The starting design is a nanobody set against a ribbon-helix-helix CopG domain protein from Lachnospiraceae.

Target sequence: MKATSFRINRTLKEMEEEIIKRNDVTKASIHRKAIRNFYEDSDHKIMDKFLIKEKKSPNYVERKEKESVYLSEEMEKMLQEIAGENNCNISTVFFYALTIYVTREYSHL

Starting nanobody: QVQLVESGGGLVQAGGSLRLSCAASGFTFSSNVMAWYRQAPGKEREWVAAINSSGSHAKYADSVKGRFTISRDNAKNTVYLQMNSLKPEDTAVYYCYVLLYGEYWGQGTQVTVSA

Predicted complex (target, then binder):
Amino acid sequence: MKATSFRINRTLKEMEEEIIKRNDVTKASIHRKAIRNFYEDSDHKIMDKFLIKEKKSPNYVERKEKESVYLSEEMEKMLQEIAGENNCNISTVFFYALTIYVTREYSHL
Amino acid sequence: QVQLVESGGGLVQAGGSLRLSCAASGFTFSSNVMAWYRQAPGKEREWVAAINSSGSHAKYADSVKGRFTISRDNAKNTVYLQMNSLKPEDTAVYYCYVLLYGEYWGQGTQVTVSA
């Protein structure tokens, strides 16, 4: 296990916090499921908006909030593989994977 | 197609009030957090307020606490920003926002607060 932090969206953080509270789950379990689900789902394609690096672009997806993450060696390798496939860093992969998982879970509250 | 359309911006004197509206379509509005952001000229967009899906909990940036109120009407698929005690530093383009499987922004509505 390795402690690190990634940047995520403020709205995503609010959704995540409500899921934790209402479903009585941990942040760590959300991260693990988000990464594993995205890795095990086919294609590993990240939407172009999330790959934009220019912060002034109107299509740049904002990620200013720090999210503390405990990464297992397995989780880190999953993120690295997807990052290589998309020519991006692991922080972008994490943010995208978490976005997909959390927005879906939130819609079912 | 996700669409967010803001309205209610304008010119107002300091100390005045405005109410912004955002009409939403193309997604399940009542199942999502809605937010307002703003962008002053030459600055990055900044978060202003967010409201949970039911409308029971709202959060605010420190710079607007006590002056702005976010609310929603899930029957009308509309989110609001009531802005009171406006200051010149509130001058910005205000954007409605939702995070789904991607980030979605409205076109923005200009708010200008004169001294």

Numbering runs sequentially along each chain, without an antibody scheme. The nanobody's CDR3 lies against target N9, L12 and the helix spanning T99 to R104. CDR1 and CDR2 meet target Y106 and S107, while binder K59 and E44 form salt bridges. All structures and outcomes here come from computer predictions, not measurements.

## Design 1: Y101F

Is Y101F positive, negative or null for predicted affinity? Null, most likely. Phenylalanine rests on target I100 and R104 just as tyrosine does, suggesting that the hydroxyl adds little. The starting design stays.

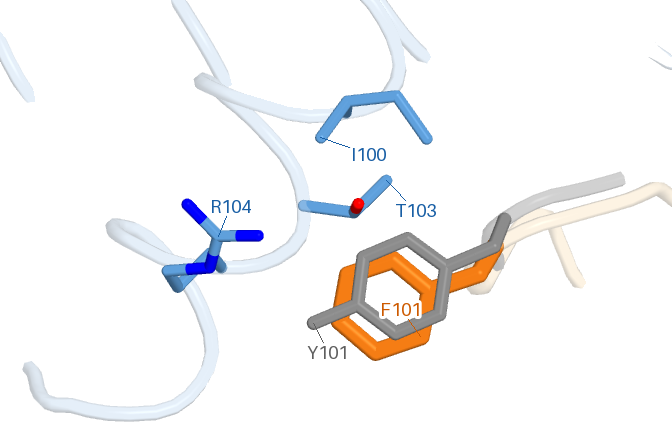
Y101F beside target I100, T103 and R104, with the old side chain gray, the new one orange and target residues blue. In every panel, a dashed line is a polar contact in that particular model; only those that persist from model to model count as bonds in the text.

## Design 2: N32D

How does N32D affect predicted binding? It improves it. Asparagine in CDR1 only grazes target M15 and Y106, and aspartate makes no lasting contact. The pose shifts, however: framework Y37 gains hydrogen bonds to target T11, while binder S53 loses one to target Y106. The benefit seems indirect, and the swap is kept.

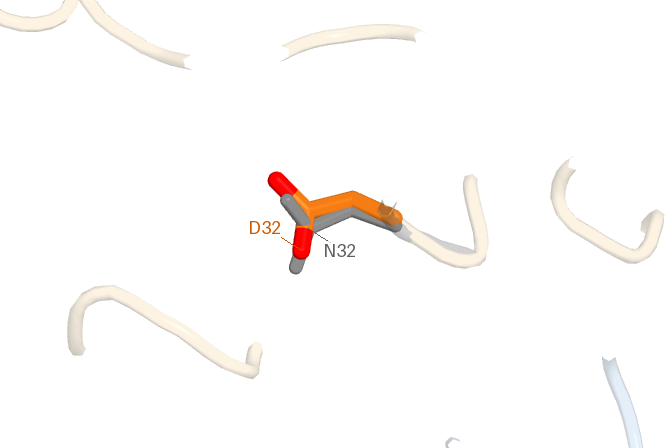
N32D, with the old binder laid onto the new pose and no target residue close enough to draw.

## Design 3: N52Y

Is the N52Y variant predicted to bind more tightly than the best design so far? No, far less tightly. Asparagine in CDR2 hydrogen-bonds to the backbone of target Y106 and touches S107. Tyrosine yields no reliable placement, perhaps because its ring is too bulky here, and is dropped.

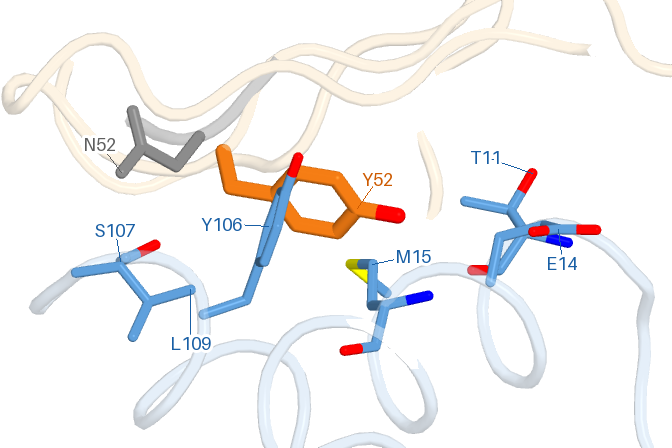
N52Y laid onto the earlier pose, near target M15, Y106 and S107.

## Design 4: S31I

How would you rate S31I for predicted affinity? Positive, most likely. Serine in CDR1 brushes target S107, and isoleucine only adds a light touch on T103. The gain may arise elsewhere, as binder A50 now meets target M15 and binder H57 hydrogen-bonds to target Y106. The swap carries forward.

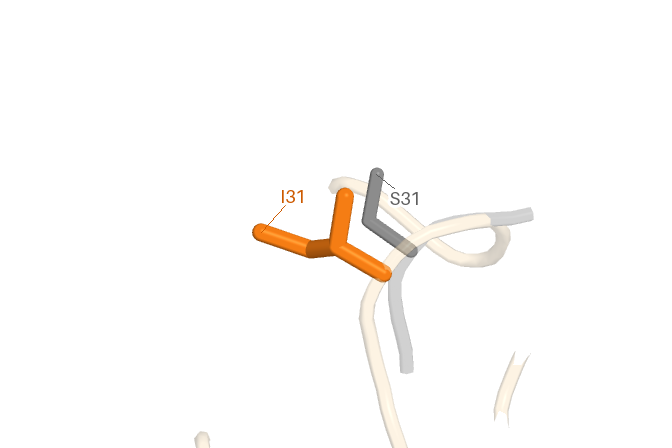
S31I, with no target residue close enough to draw.

## Design 5: L99F

What binding outcome is expected from L99F? Severely impaired binding. Leucine in CDR3 sits against target T11, L12 and T99, whereas phenylalanine leaves the complex without a dependable pose. The larger ring may not fit the present arrangement, so leucine stays.

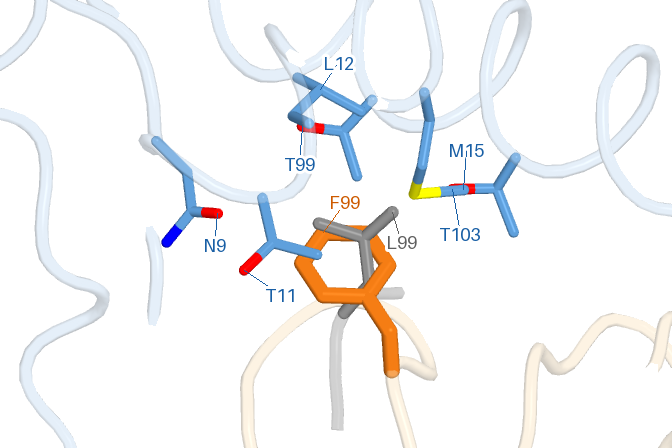
L99F among target N9, T11, L12 and T99.

## Design 6: D32N + K59R + L99F

Does D32N + K59R + L99F bind more tightly in the prediction than the best design so far? Yes, more tightly. The pose shifts, and F99 extends leucine's contacts to target N9, V61 and F95. Binder R59 merely touches target E14, giving up lysine's salt bridges to E14, E17 and E18, while the restored N32 grazes target Y106. Since L99F alone fares badly, the ring apparently needs one or both companion swaps. All three are kept.

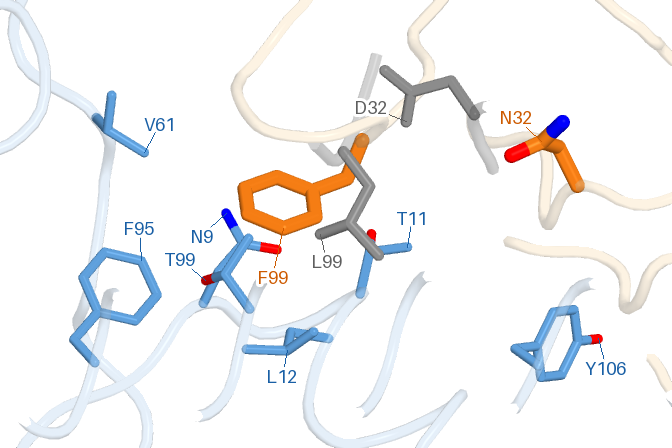
L99F and D32N, with target L12, V61, F95, T99 and Y106.

## Design 7: G102T

Is G102T likely to be positive, negative or null for predicted affinity? Strongly negative. Glycine in CDR3 lies lightly against target K49, F50 and V61, and threonine gives no trustworthy pose. With its present neighbors, the loop may be unable to accommodate a branched side chain. Glycine remains.

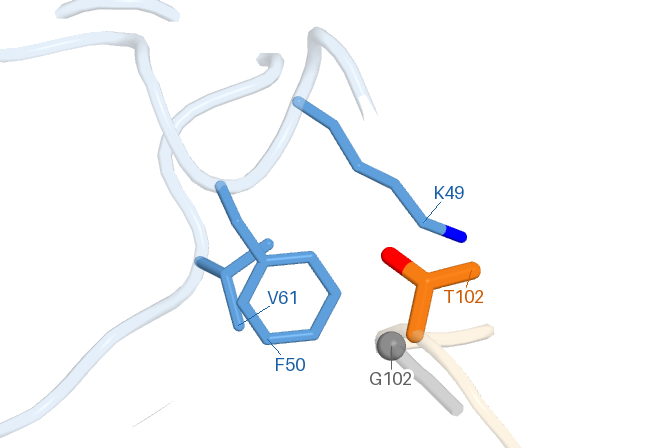
G102T laid onto the earlier pose, near target K49, F50 and V61.

## Design 8: F99L + Y101L

How would you characterize predicted binding after F99L + Y101L? Greatly impaired. Binder L99 loses the ring's contacts with target V61, F95 and T99. Binder L101 reaches target M47 and T99 but gives up T103 and a backbone hydrogen bond to K49. Losing either ring could be responsible, and neither swap is kept.

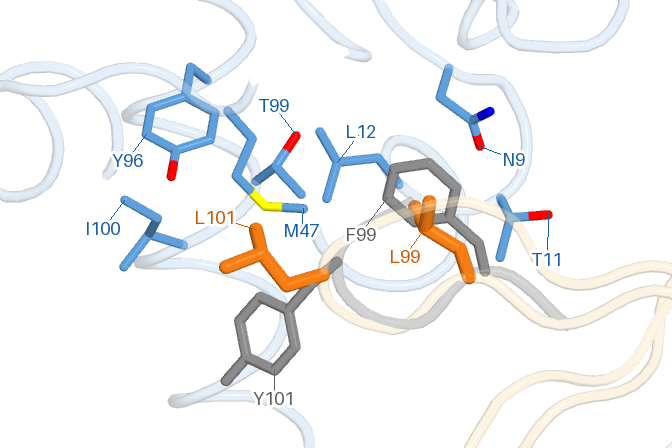
F99L and Y101L, with target N9, L12, M47, T99 and I100.

## Design 9: I31L + G102P

Should I31L + G102P bind more tightly than the best design so far? No, the prediction is far weaker binding, with no settled pose. Beforehand, binder I31 rests on target S107 and binder G102 skims target F50. Proline may restrict CDR3 too much, though its effect cannot be separated from leucine's. Both are discarded.

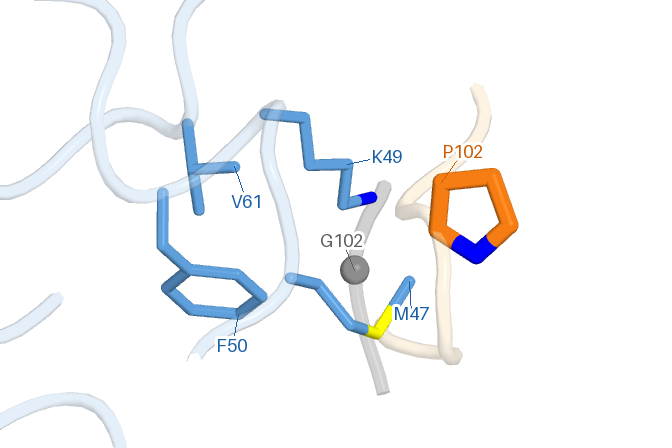
G102P near target M47, K49, F50 and V61.

## Design 10: M34R

Does M34R rate as positive, negative or null for predicted affinity? Very negative, most likely. Neither side chain steadily contacts the target, yet binder F99 loses target V61 and F95. This CDR1 position usually faces the nanobody's core, where a charge could disturb the loops. Methionine stays.

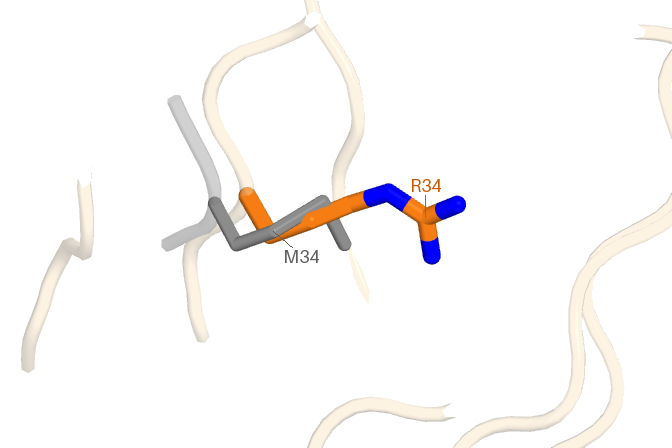
M34R, with no target residue near enough to show.

## Design 11: L100T + G102T

What is the expected binding outcome of L100T + G102T? Improved binding. Binder T100, like leucine, only brushes target T103. Binder T102 turns glycine's glancing contacts into packing against target M47 and F50, and binder F99 also reaches F50. Because G102T alone does poorly, the smaller neighbor probably lets the loop accommodate it. Both swaps carry forward.

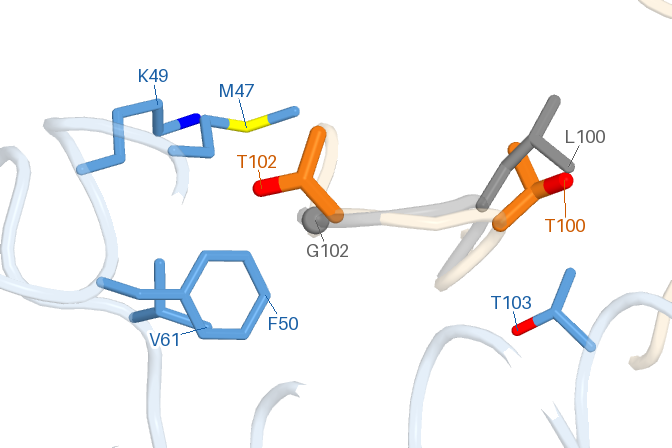
G102T and L100T, with target M47, F50, V61 and T103.

## Design 12: F99Y + T102F

Is F99Y + T102F modelled to bind more tightly than the best design so far? No, much less tightly, and no convincing pose emerges. Binder F99 and T102 share a largely hydrophobic patch around target F50. An added hydroxyl or a second ring may fit poorly there, so both are set aside.

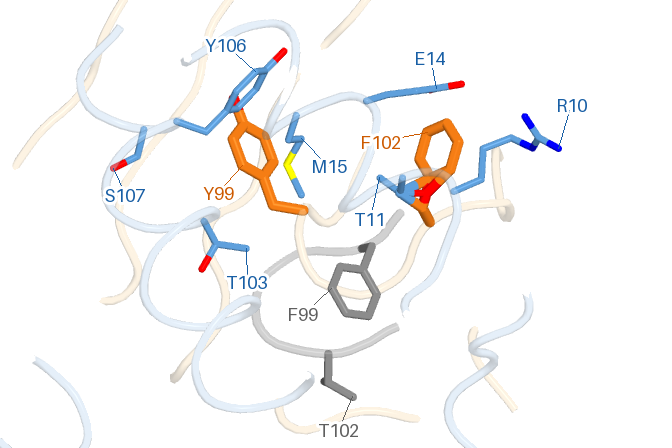
F99Y and T102F, with target residues including T11, M15, T103 and Y106.

## Design 13: F99L + T102G

How does F99L + T102G rate for predicted affinity? Heavily negative, most likely. These reversions remove both side chains that cover target F50, and the binder's placement becomes uncertain. Lost hydrophobic packing is a plausible cause. The best design so far stands.

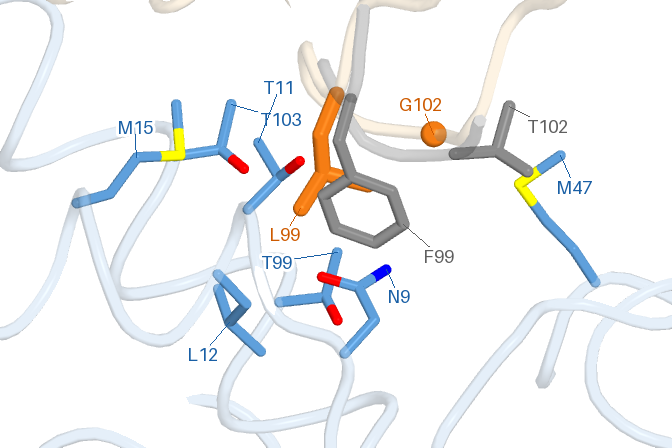
F99L and T102G, with target L12, M15, M47 and T99.

## Design 14: R59Y + F99V

What happens to predicted binding with R59Y + F99V? It is badly impaired, with no reliable pose. Tyrosine removes the positive charge beside target E14, and valine is probably too short to span target L12, F50 and F95 as phenylalanine does. Either could matter, and neither is retained.

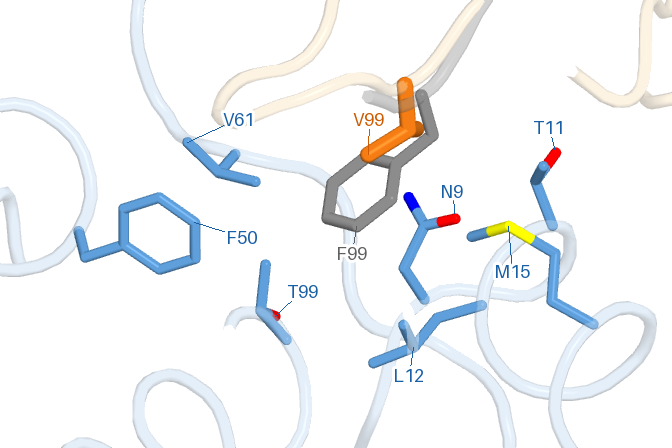
F99V laid onto the earlier pose, near target L12, F50, V61 and T99.

## Design 15: R59S + F99L + T102N

Is R59S + F99L + T102N expected to bind more tightly than the best design so far? No, far less tightly. Binder S59 trades packing on target E14 for a hydrogen bond, but L99 loses target F50 and F95, and N102 keeps only target M47. The new polar contact seemingly cannot offset the lost aromatic partners. All three are dropped.

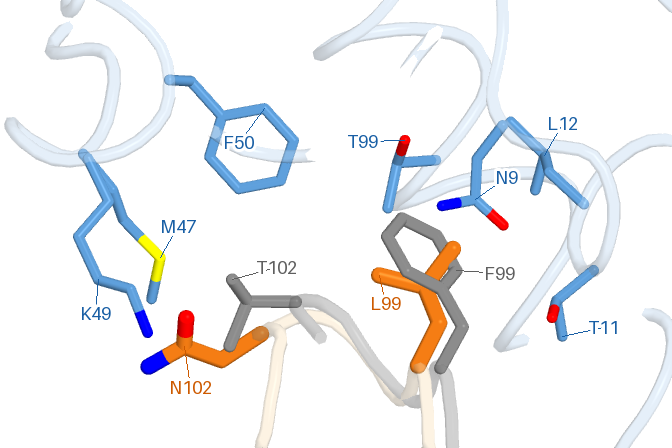
F99L and T102N, with target L12, M47, F50 and T99.

## Design 16: E103L

Would you rate E103L as positive, negative or null for predicted affinity? Sharply negative, most likely. This CDR3 glutamate touches target V61 and hydrogen-bonds to the backbone of E62, while its own backbone bonds to target K49. Leucine's side chain cannot hydrogen-bond, which may explain why no dependable pose appears. Glutamate stays.

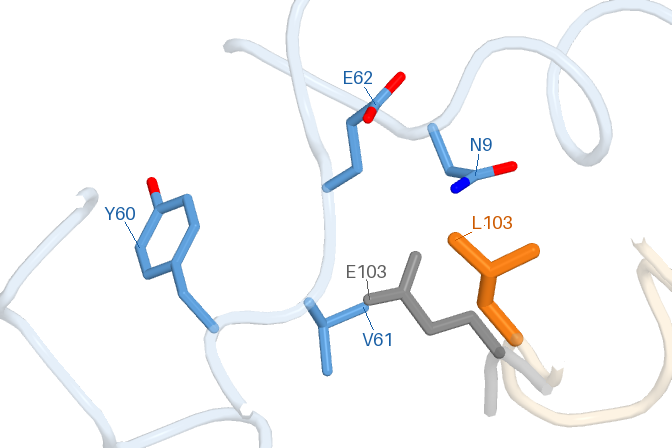
E103L laid onto the earlier pose, near target N9, Y60, V61 and E62.

## Design 17: Y101P + T102G

What binding outcome is predicted for Y101P + T102G? Greatly impaired binding. Binder P101 exchanges target I100 for T99, and G102 loses target M47 and only skims F50. Binder F99 also leaves F50, suggesting looser packing across the loop. Neither swap is kept.

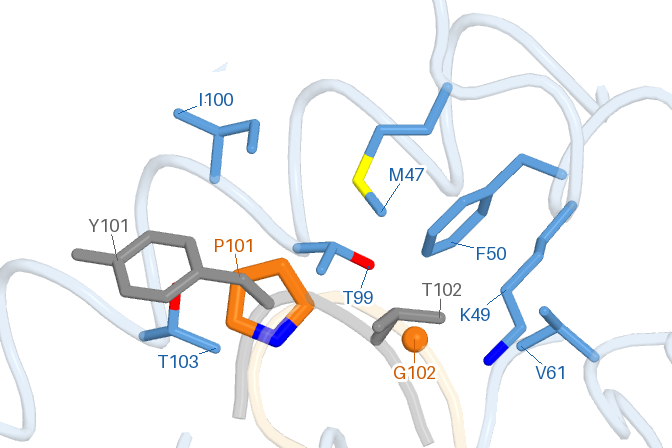
Y101P and T102G, with target M47, F50, T99, I100 and T103.

## What this target wants

The best overall is design 11, carrying S31I + K59R + L99F + L100T + G102T. Its interface is confidently modelled, and its predicted binding is far better than the start's.

Final sequence: QVQLVESGGGLVQAGGSLRLSCAASGFTFSINVMAWYRQAPGKEREWVAAINSSGSHARYADSVKGRFTISRDNAKNTVYLQMNSLKPEDTAVYYCYVFTYTEYWGQGTQVTVSA

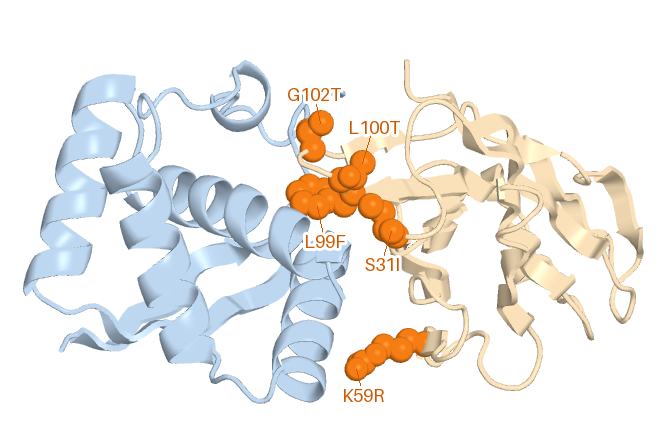
The final complex, with the target pale blue, the binder pale orange and side chains that differ from the start as orange spheres.

The predictions favor a CDR3 that covers the target's hydrophobic patch. Binder position 99 prefers phenylalanine against target L12, F50 and F95, though only alongside N32, R59 or both. Threonine at binder 102 suits target M47 and F50 when position 100 is also threonine. They also favor an aromatic ring at binder 101 against target I100, and glutamate at binder 103 to bond with the target's E62 backbone.

Around that core, the favored binder has I31 on target S107, S53 bonding to target Y106, R59 beside target E14 and E44 paired with target K64. The predictions argue against tyrosine at binder 52, arginine at 34 and leucine at 103, and against combinations that shrink F99 or put proline in CDR3. Swaps are best judged in context, since one that scores poorly alone can belong to a favored combination.